# Reading the interface of a DUF427 minibinder

The target is a DUF427 domain-containing protein from Polyporales: MTVGINQHSAPDAVAFFWHNIMVKVSLSGTVLADSDDTITVEGNHYFPPDAVNAAALTPSTTHTTCPYKGVASYYNATLNGKTVVNDVAWYYPEPKEAANAIGGYVAFYKSKVDIDE

The starting binder has 74 residues: MSARERRLRAMLERIVRRFERFVEQVPFVKRYYGPRARTDPVAREQYREALERLGKKYSSIMRSLRELVEEAAQ

A model of the two together, with the target as the first chain:
Amino acid sequence: MTVGINQHSAPDAVAFFWHNIMVKVSLSGTVLADSDDTITVEGNHYFPPDAVNAAALTPSTTHTTCPYKGVASYYNATLNGKTVVNDVAWYYPEPKEAANAIGGYVAFYKSKVDIDE
Amino acid sequence: MSARERRLRAMLERIVRRFERFVEQVPFVKRYYGPRARTDPVAREQYREALERLGKKYSSIMRSLRELVEEAAQ
Repeated sequence: MTVGINQHSAPDAVAFFWHNIMVKVSLSGTVLADSDDTITVEGNHYFPPDAVNAAALTPSTTHTTCPYKGVASYYNATLNGKTVVNDVAWYYPEPKEAANAIGGYVAFYKSKVDIDE
Repeated sequence: MSARERRLRAMLERIVRRFERFVEQVPFVKRYYGPRARTDPVAREQYREALERLGKKYSSIMRSLRELVEEAAQ
């Protein structure tokens, strides 16, 4: 009988599949980044700068060095004028040539934010 | 330029931007993971995941292009 076939229409399955590339980052109910245009590197989602909530992110003095990507700069999360999480995110403003494709892209620590993918 | 024309142009500009990023990201993923994936199972799995997501991004870009064409045709 066709009952089981009709339980899962093709349009519903296609819509669910296509939405599966969205990644959303939030902290205490505030969206920090939301994009279908991220790239995954070493298990981290890198967001293009235009998808990041710049009003919620403020520069940190923290810097680290990746031998392949270059020097990472960091952001703190600032909500309602107060820093609530230090070093919540990082990016490579002047990446090494091998990492030019993610230059300026922002990644978030999974342990410090809520990520819905 | 009309409001409709502005909307269609904005849709196109977004598609082009996503595709240009995609074109840069494919060779980056191959260079970043390719050598290590031969001998490192963790790198191999990360490579597979990165390529899978790039494939889904490509499909999403093509779907957006189809939507633009349909909107332009009314």

The site combines an acidic patch (target D36, D37 and D50), a hydrophobic patch (target I39, V41, A99, A101 and I102) and a charged edge (target E42 and K69). The binder meets it with two helices.

All structures and binding effects here are computed, and none is measured. Each mutant is made from and compared with the baseline, the best design so far. Residues belong to the binder unless marked as the target's.

## R63Y

Q: What happens when tyrosine replaces arginine 63 on helix 2?

A: The mutation is predicted to be advantageous and enters the baseline. R63 lies against target W18, whereas Y63 meets target V14, a nonpolar partner that may suit the ring.

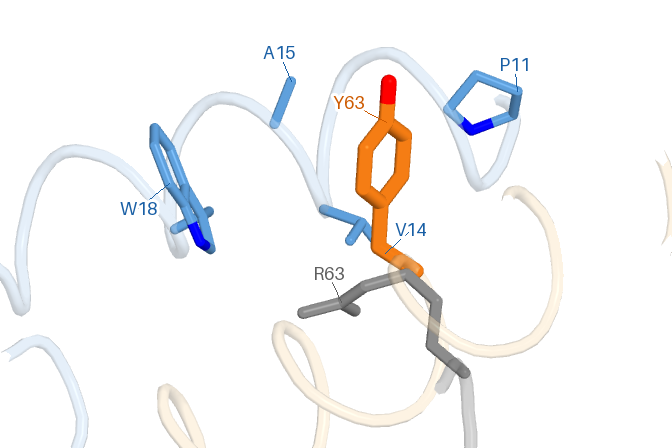
R63Y, with the old side chain gray, the new one orange, and target P11, V14, A15 and W18 blue. These views use one predicted model apiece and draw its polar contacts as dashes; some don't hold up in repeat predictions, and the text doesn't count them.

## Y33H and Y63R

Q: What if histidine takes position 33 on helix 1 while arginine returns to 63?

A: This pair is predicted to be advantageous and is carried forward. H33 keeps tyrosine's hydrogen bond to the backbone of target E42 and adds packing against that residue. Position 63 leaves target V14 and finds no lasting partner. Only Y33H now differs from the start, which points to histidine's fit as the benefit.

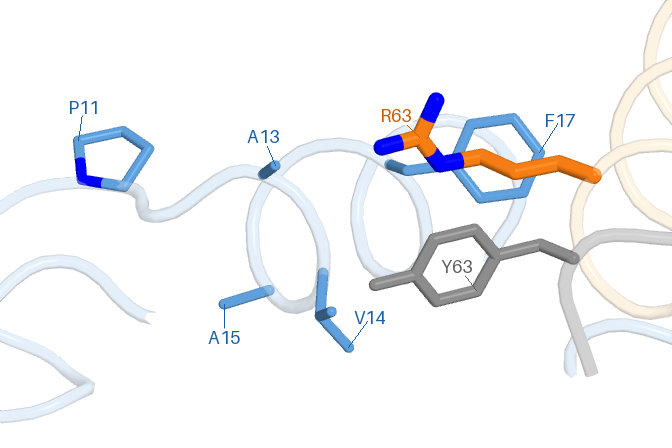
Y63R near target P11, V14 and F17.

## E24R and F28A

Q: How does helix 1 fare with arginine at 24 and alanine at 28?

A: The mutations are predicted to be severely damaging, leaving no reliable binding pose. E24 only grazes target A101, but F28 spreads across the hydrophobic patch. Losing that ring is the likelier cause, though neither mutation is tested alone.

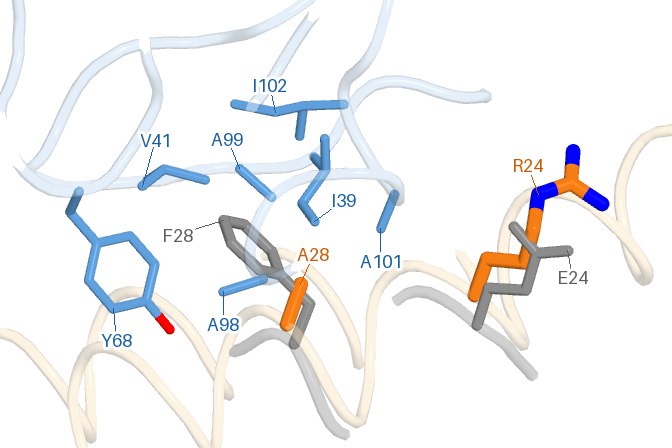
F28A and E24R, overlaid on the earlier pose, near target I39, V41 and A101.

## Y32W and R63K

Q: Suppose position 32 becomes tryptophan and 63 becomes lysine. What follows?

A: The prediction is strongly damaging. W32 retains tyrosine's packing and its hydrogen bond to target E42, but loses the bond to target K69. K63 gains contact with target W18. The binder shifts, and R18 loses its salt bridge to target D37, perhaps because the larger ring needs room.

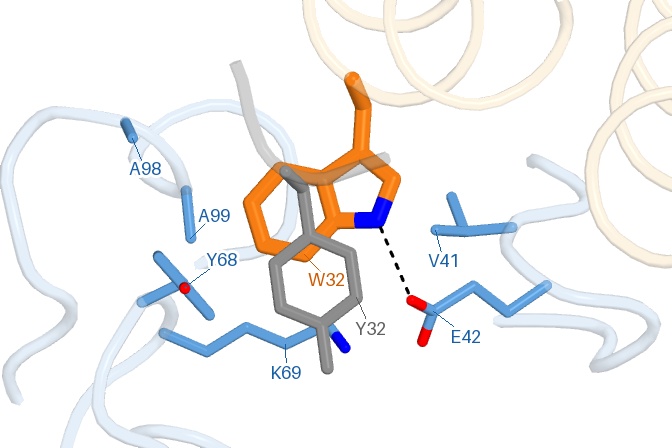
Y32W among target V41, E42, Y68 and K69.

## R53Q and S60Y

Q: What do glutamine at 53 and tyrosine at 60 do for helix 2?

A: Together they are predicted to be damaging. R53 bonds to the backbone of target I21 and rests on target T40, which the shorter Q53 scarcely reaches. Where S60 brushes target I21, Y60 packs against target F17, W18 and I21 and bonds to target D36, yet the pair yields no net gain.

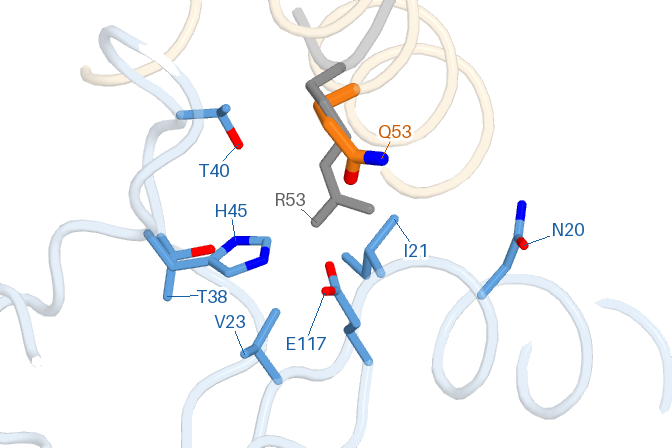
R53Q near target I21, T38 and T40.

## S60Y

Q: And S60Y by itself?

A: It too is predicted to be damaging. The ring again covers target F17, W18 and I21, but R14 loses its salt bridge to target D36 and R18 its bond to that residue's backbone. Bulk here may unsettle helix 1 on the acidic patch.

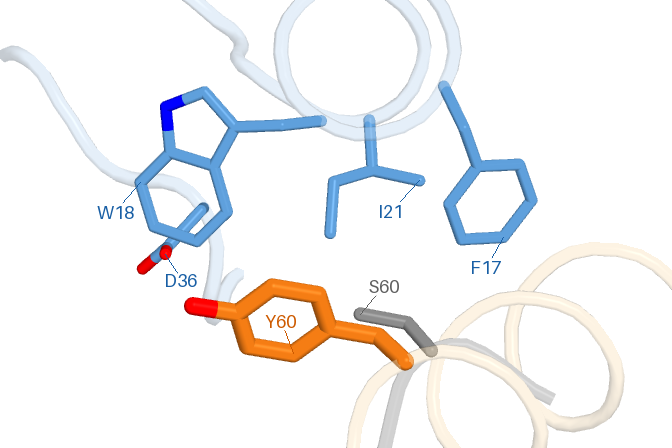
S60Y beside target F17, W18, I21 and D36.

## Y32F and R36K

Q: What comes of phenylalanine at 32 with lysine at 36?

A: The combination is predicted to be severely damaging, and the binder cannot be placed with confidence. Phenylalanine lacks the hydroxyl that lets Y32 bond to target E42 and K69. R36 hardly contacts target E42, but its mutation may share the blame.

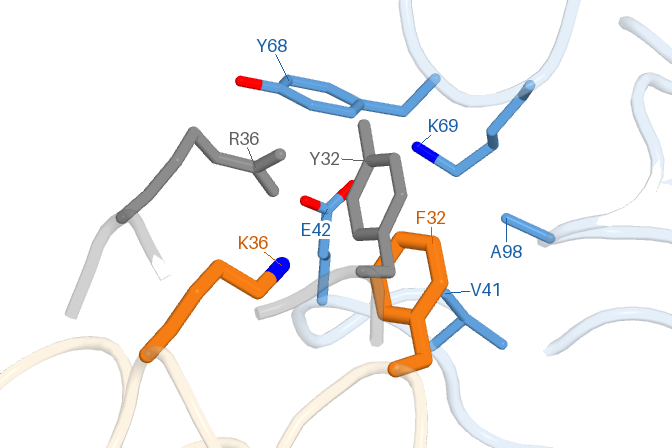
Y32F and R36K near target E42, Y68 and K69.

## R18Y and R53V

Q: How does the binder respond to tyrosine at 18 and valine at 53?

A: These mutations are predicted to be damaging. Y18 keeps the bond to the backbone of target D36 but, being neutral, gives up the salt bridges to target D36 and D37. V53 loses the backbone bond to target I21 and most contact with target T40. The pose moves, and either mutation could be responsible.

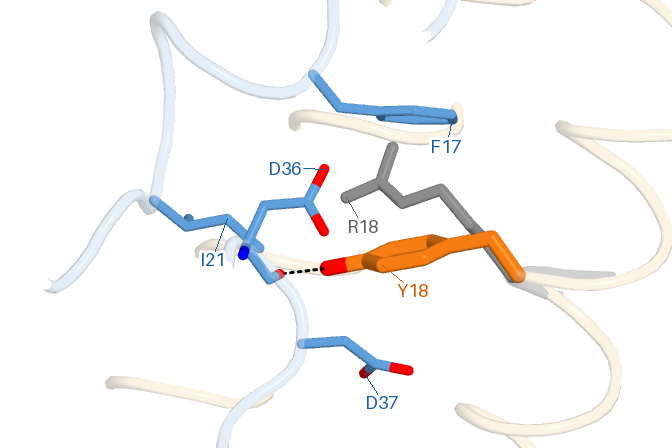
R18Y near target D36 and D37, with the old binder overlaid on the new pose.

## F28L and R31Q

Q: What about leucine at 28 and glutamine at 31?

A: A strongly damaging effect is predicted, with no dependable model of the complex. Leucine is hydrophobic but may not cover the patch as F28's flat ring does. Replacing R31 also puts its hydrogen bond to the backbone of target A98 at risk.

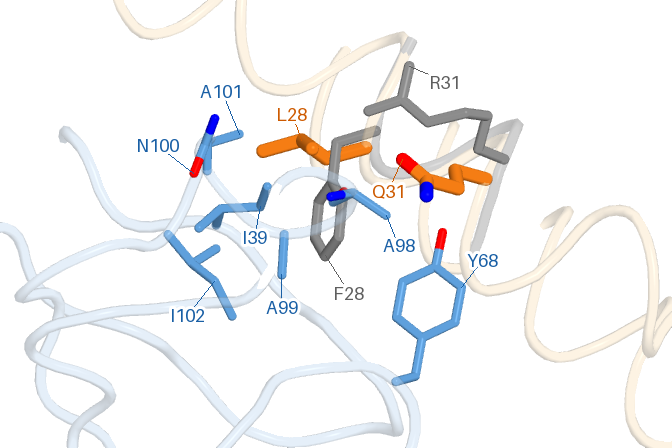
F28L and R31Q, overlaid on the earlier pose, near target I39, A98 and I102.

## R36K

Q: What does lysine at 36 do alone?

A: It is predicted to be strongly damaging, despite conserving charge. A glancing contact with target E42 becomes one with target Y68, while R18 loses its salt bridge to target D37 and Q25 its bond to target Y105. The local contacts do not explain so large an effect. The result also means that Y32F cannot be singled out in the earlier pair.

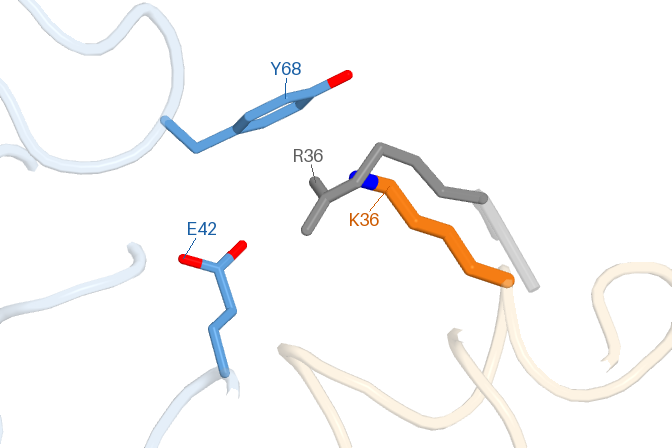
R36K beside target E42 and Y68.

## R14Y and R17K

Q: What happens along the acidic patch with tyrosine at 14 and lysine at 17?

A: The pair is predicted to be advantageous, and both join the baseline. Y14 trades arginine's salt bridge with target D36 for a hydrogen bond. K17 forms a salt bridge with target D50, which R17 only skims in the preceding baseline. R21 also gains a bond to target Y105. The polar groups may fit better overall, but neither mutation earns separate credit.

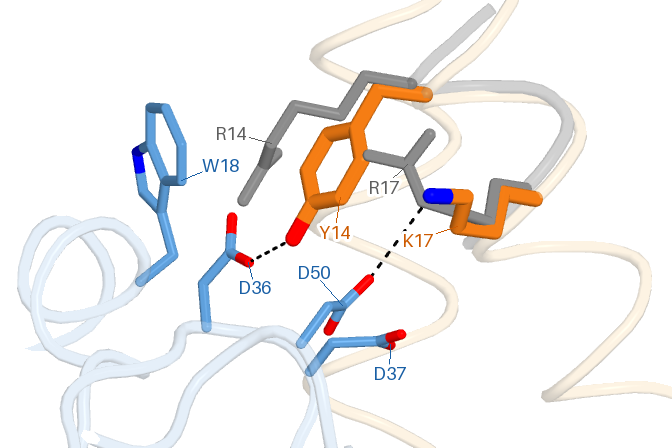
R14Y and R17K near target D36, D37 and D50.

## R21V and R53K

Q: What if valine occupies 21 and lysine 53?

A: This is predicted to be severely damaging, and no convincing pose emerges. Valine cannot reproduce R21's salt bridges to target D37 and D50. Lysine keeps the charge at 53 but lacks arginine's branched head, which probably helps it bond to both target I21 and T38.

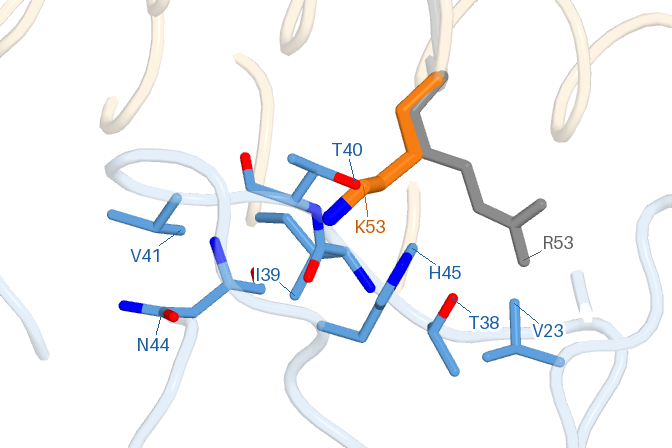
R53K, overlaid on the earlier pose, near target T38, I39 and T40.

## Y32T

Q: How does threonine serve at 32?

A: Y32T is predicted to be severely damaging, leaving the binder's placement uncertain. Y32 lies against target V41, E42, Y68 and K69 and bonds to the charged pair. Threonine has a hydroxyl too, but presumably lacks the necessary reach and surface.

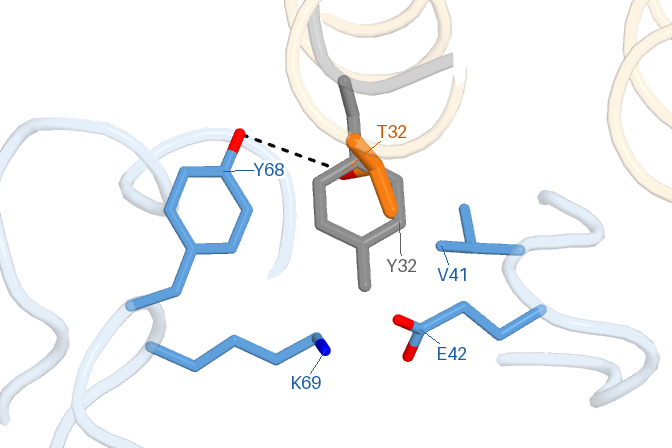
Y32T among target V41, E42, Y68 and K69.

## K57F

Q: What does phenylalanine bring to position 57 on helix 2?

A: Its predicted effect is strongly damaging. F57 still touches target D37, but lysine's salt bridge to it and hydrogen bond to the backbone of target T38 are gone. A nonpolar ring seems a poor match for these oxygens.

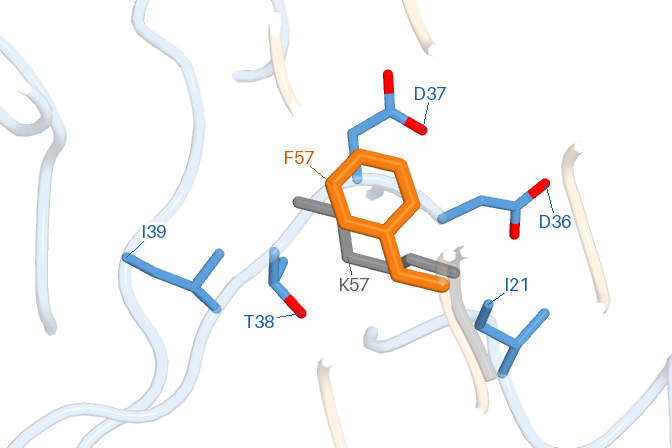
K57F near target D36, D37 and T38.

## Y14F

Q: And phenylalanine at 14?

A: This mutation is predicted to be strongly damaging. Y14 hydrogen-bonds to target D36, whereas F14 has no persistent target contact. The residues differ only by a hydroxyl, which suggests that this bond matters.

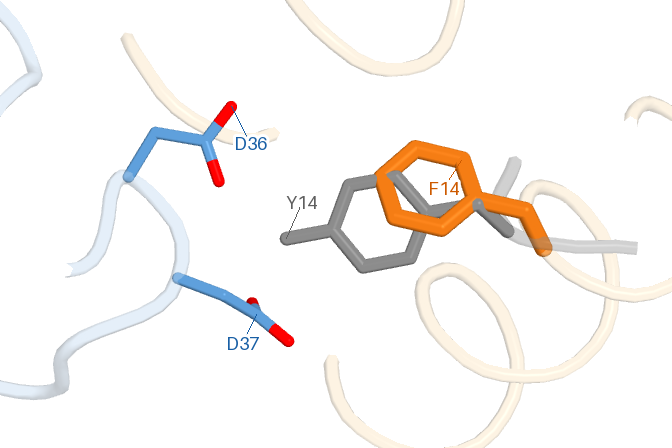
Y14F beside target D36 and D37.

## Q25H and L54F

Q: What follows from histidine at 25 and phenylalanine at 54?

A: The two are predicted to be strongly damaging. H25 swaps glutamine's bond to target Y105 for one to the backbone of target A101 and packs more widely. F54 reaches target I39, where L54 has no steady partner. Meanwhile R31 loses its bond to target A98 and R53 a bond to target T38, so the added packing may displace more useful contacts.

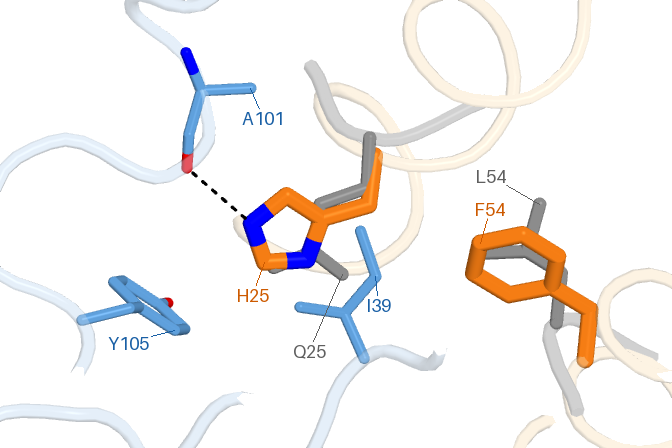
Q25H and L54F near target I39, A101 and Y105.

## F28Y

Q: How does tyrosine compare with phenylalanine at 28?

A: The exchange is predicted to be severely damaging, with no trustworthy pose. F28 nestles among target V41, Y68, A99, A101 and I102, where an added hydroxyl may lack either space or a bonding partner.

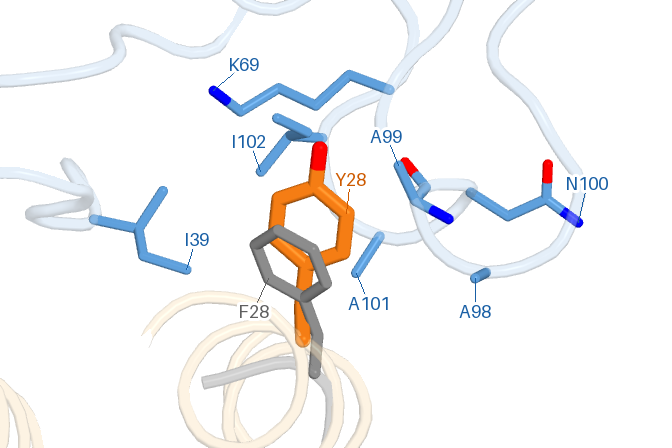
F28Y, overlaid on the earlier pose, near target A99, A101 and I102.

## Y14W and Q46R

Q: What results from tryptophan at 14 with arginine at 46?

A: A severely damaging outcome is predicted, and the binding geometry is unresolved. Tryptophan lacks the hydroxyl that Y14 offers target D36. Q46 rests on target E42, which might be expected to welcome arginine, but the two effects cannot be separated.

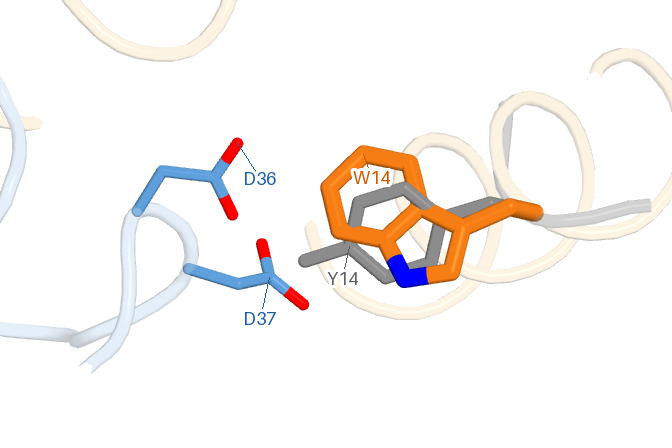
Y14W, overlaid on the earlier pose, beside target D36 and D37.

## R36I and R53L

Q: How do isoleucine at 36 and leucine at 53 fare?

A: They are predicted to be damaging. Position 36 has no stable target contact before or after. L53 packs against target I21 and I39 but cannot make arginine's hydrogen bonds to target I21 and T38, a plausible source of the cost.

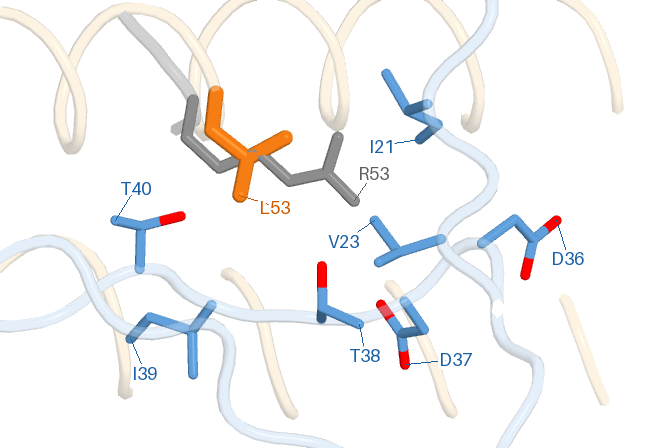
R53L near target I21, T38, I39 and T40.

## What the target wants

The best design is the R14Y and R17K mutant, which also carries Y33H. Together these mutations are predicted to be strongly advantageous over the start, and the interface is modelled with confidence.

Its sequence is: MSARERRLRAMLEYIVKRFERFVEQVPFVKRYHGPRARTDPVAREQYREALERLGKKYSSIMRSLRELVEEAAQ

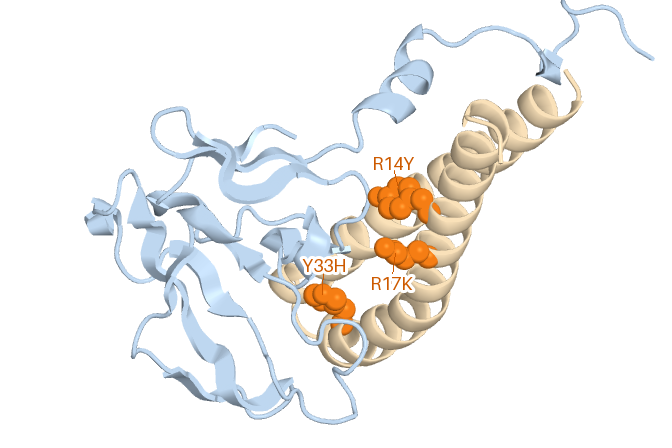
The whole complex, with the target pale blue, the binder pale orange, and the changed side chains Y14, K17 and H33 as orange spheres.

At the target's acidic patch, the predictions favor positive side chains (K17, R18, R21 and K57) and a hydrogen-bonding tyrosine at 14. At the hydrophobic patch they favor phenylalanine at 28. At the charged edge they favor rings that both pack and bond, tyrosine at 32 and histidine at 33. Arginine at 53 appears useful for reaching the target's backbone, although it is only ever replaced alongside another mutation.

The predictions argue against adding a hydroxyl at 28, removing one at 14, shortening 32, putting a nonpolar ring at 57 or a bulky one at 60, and even swapping arginine for lysine at 36. Extra packing tends not to pay when it costs existing hydrogen bonds and salt bridges.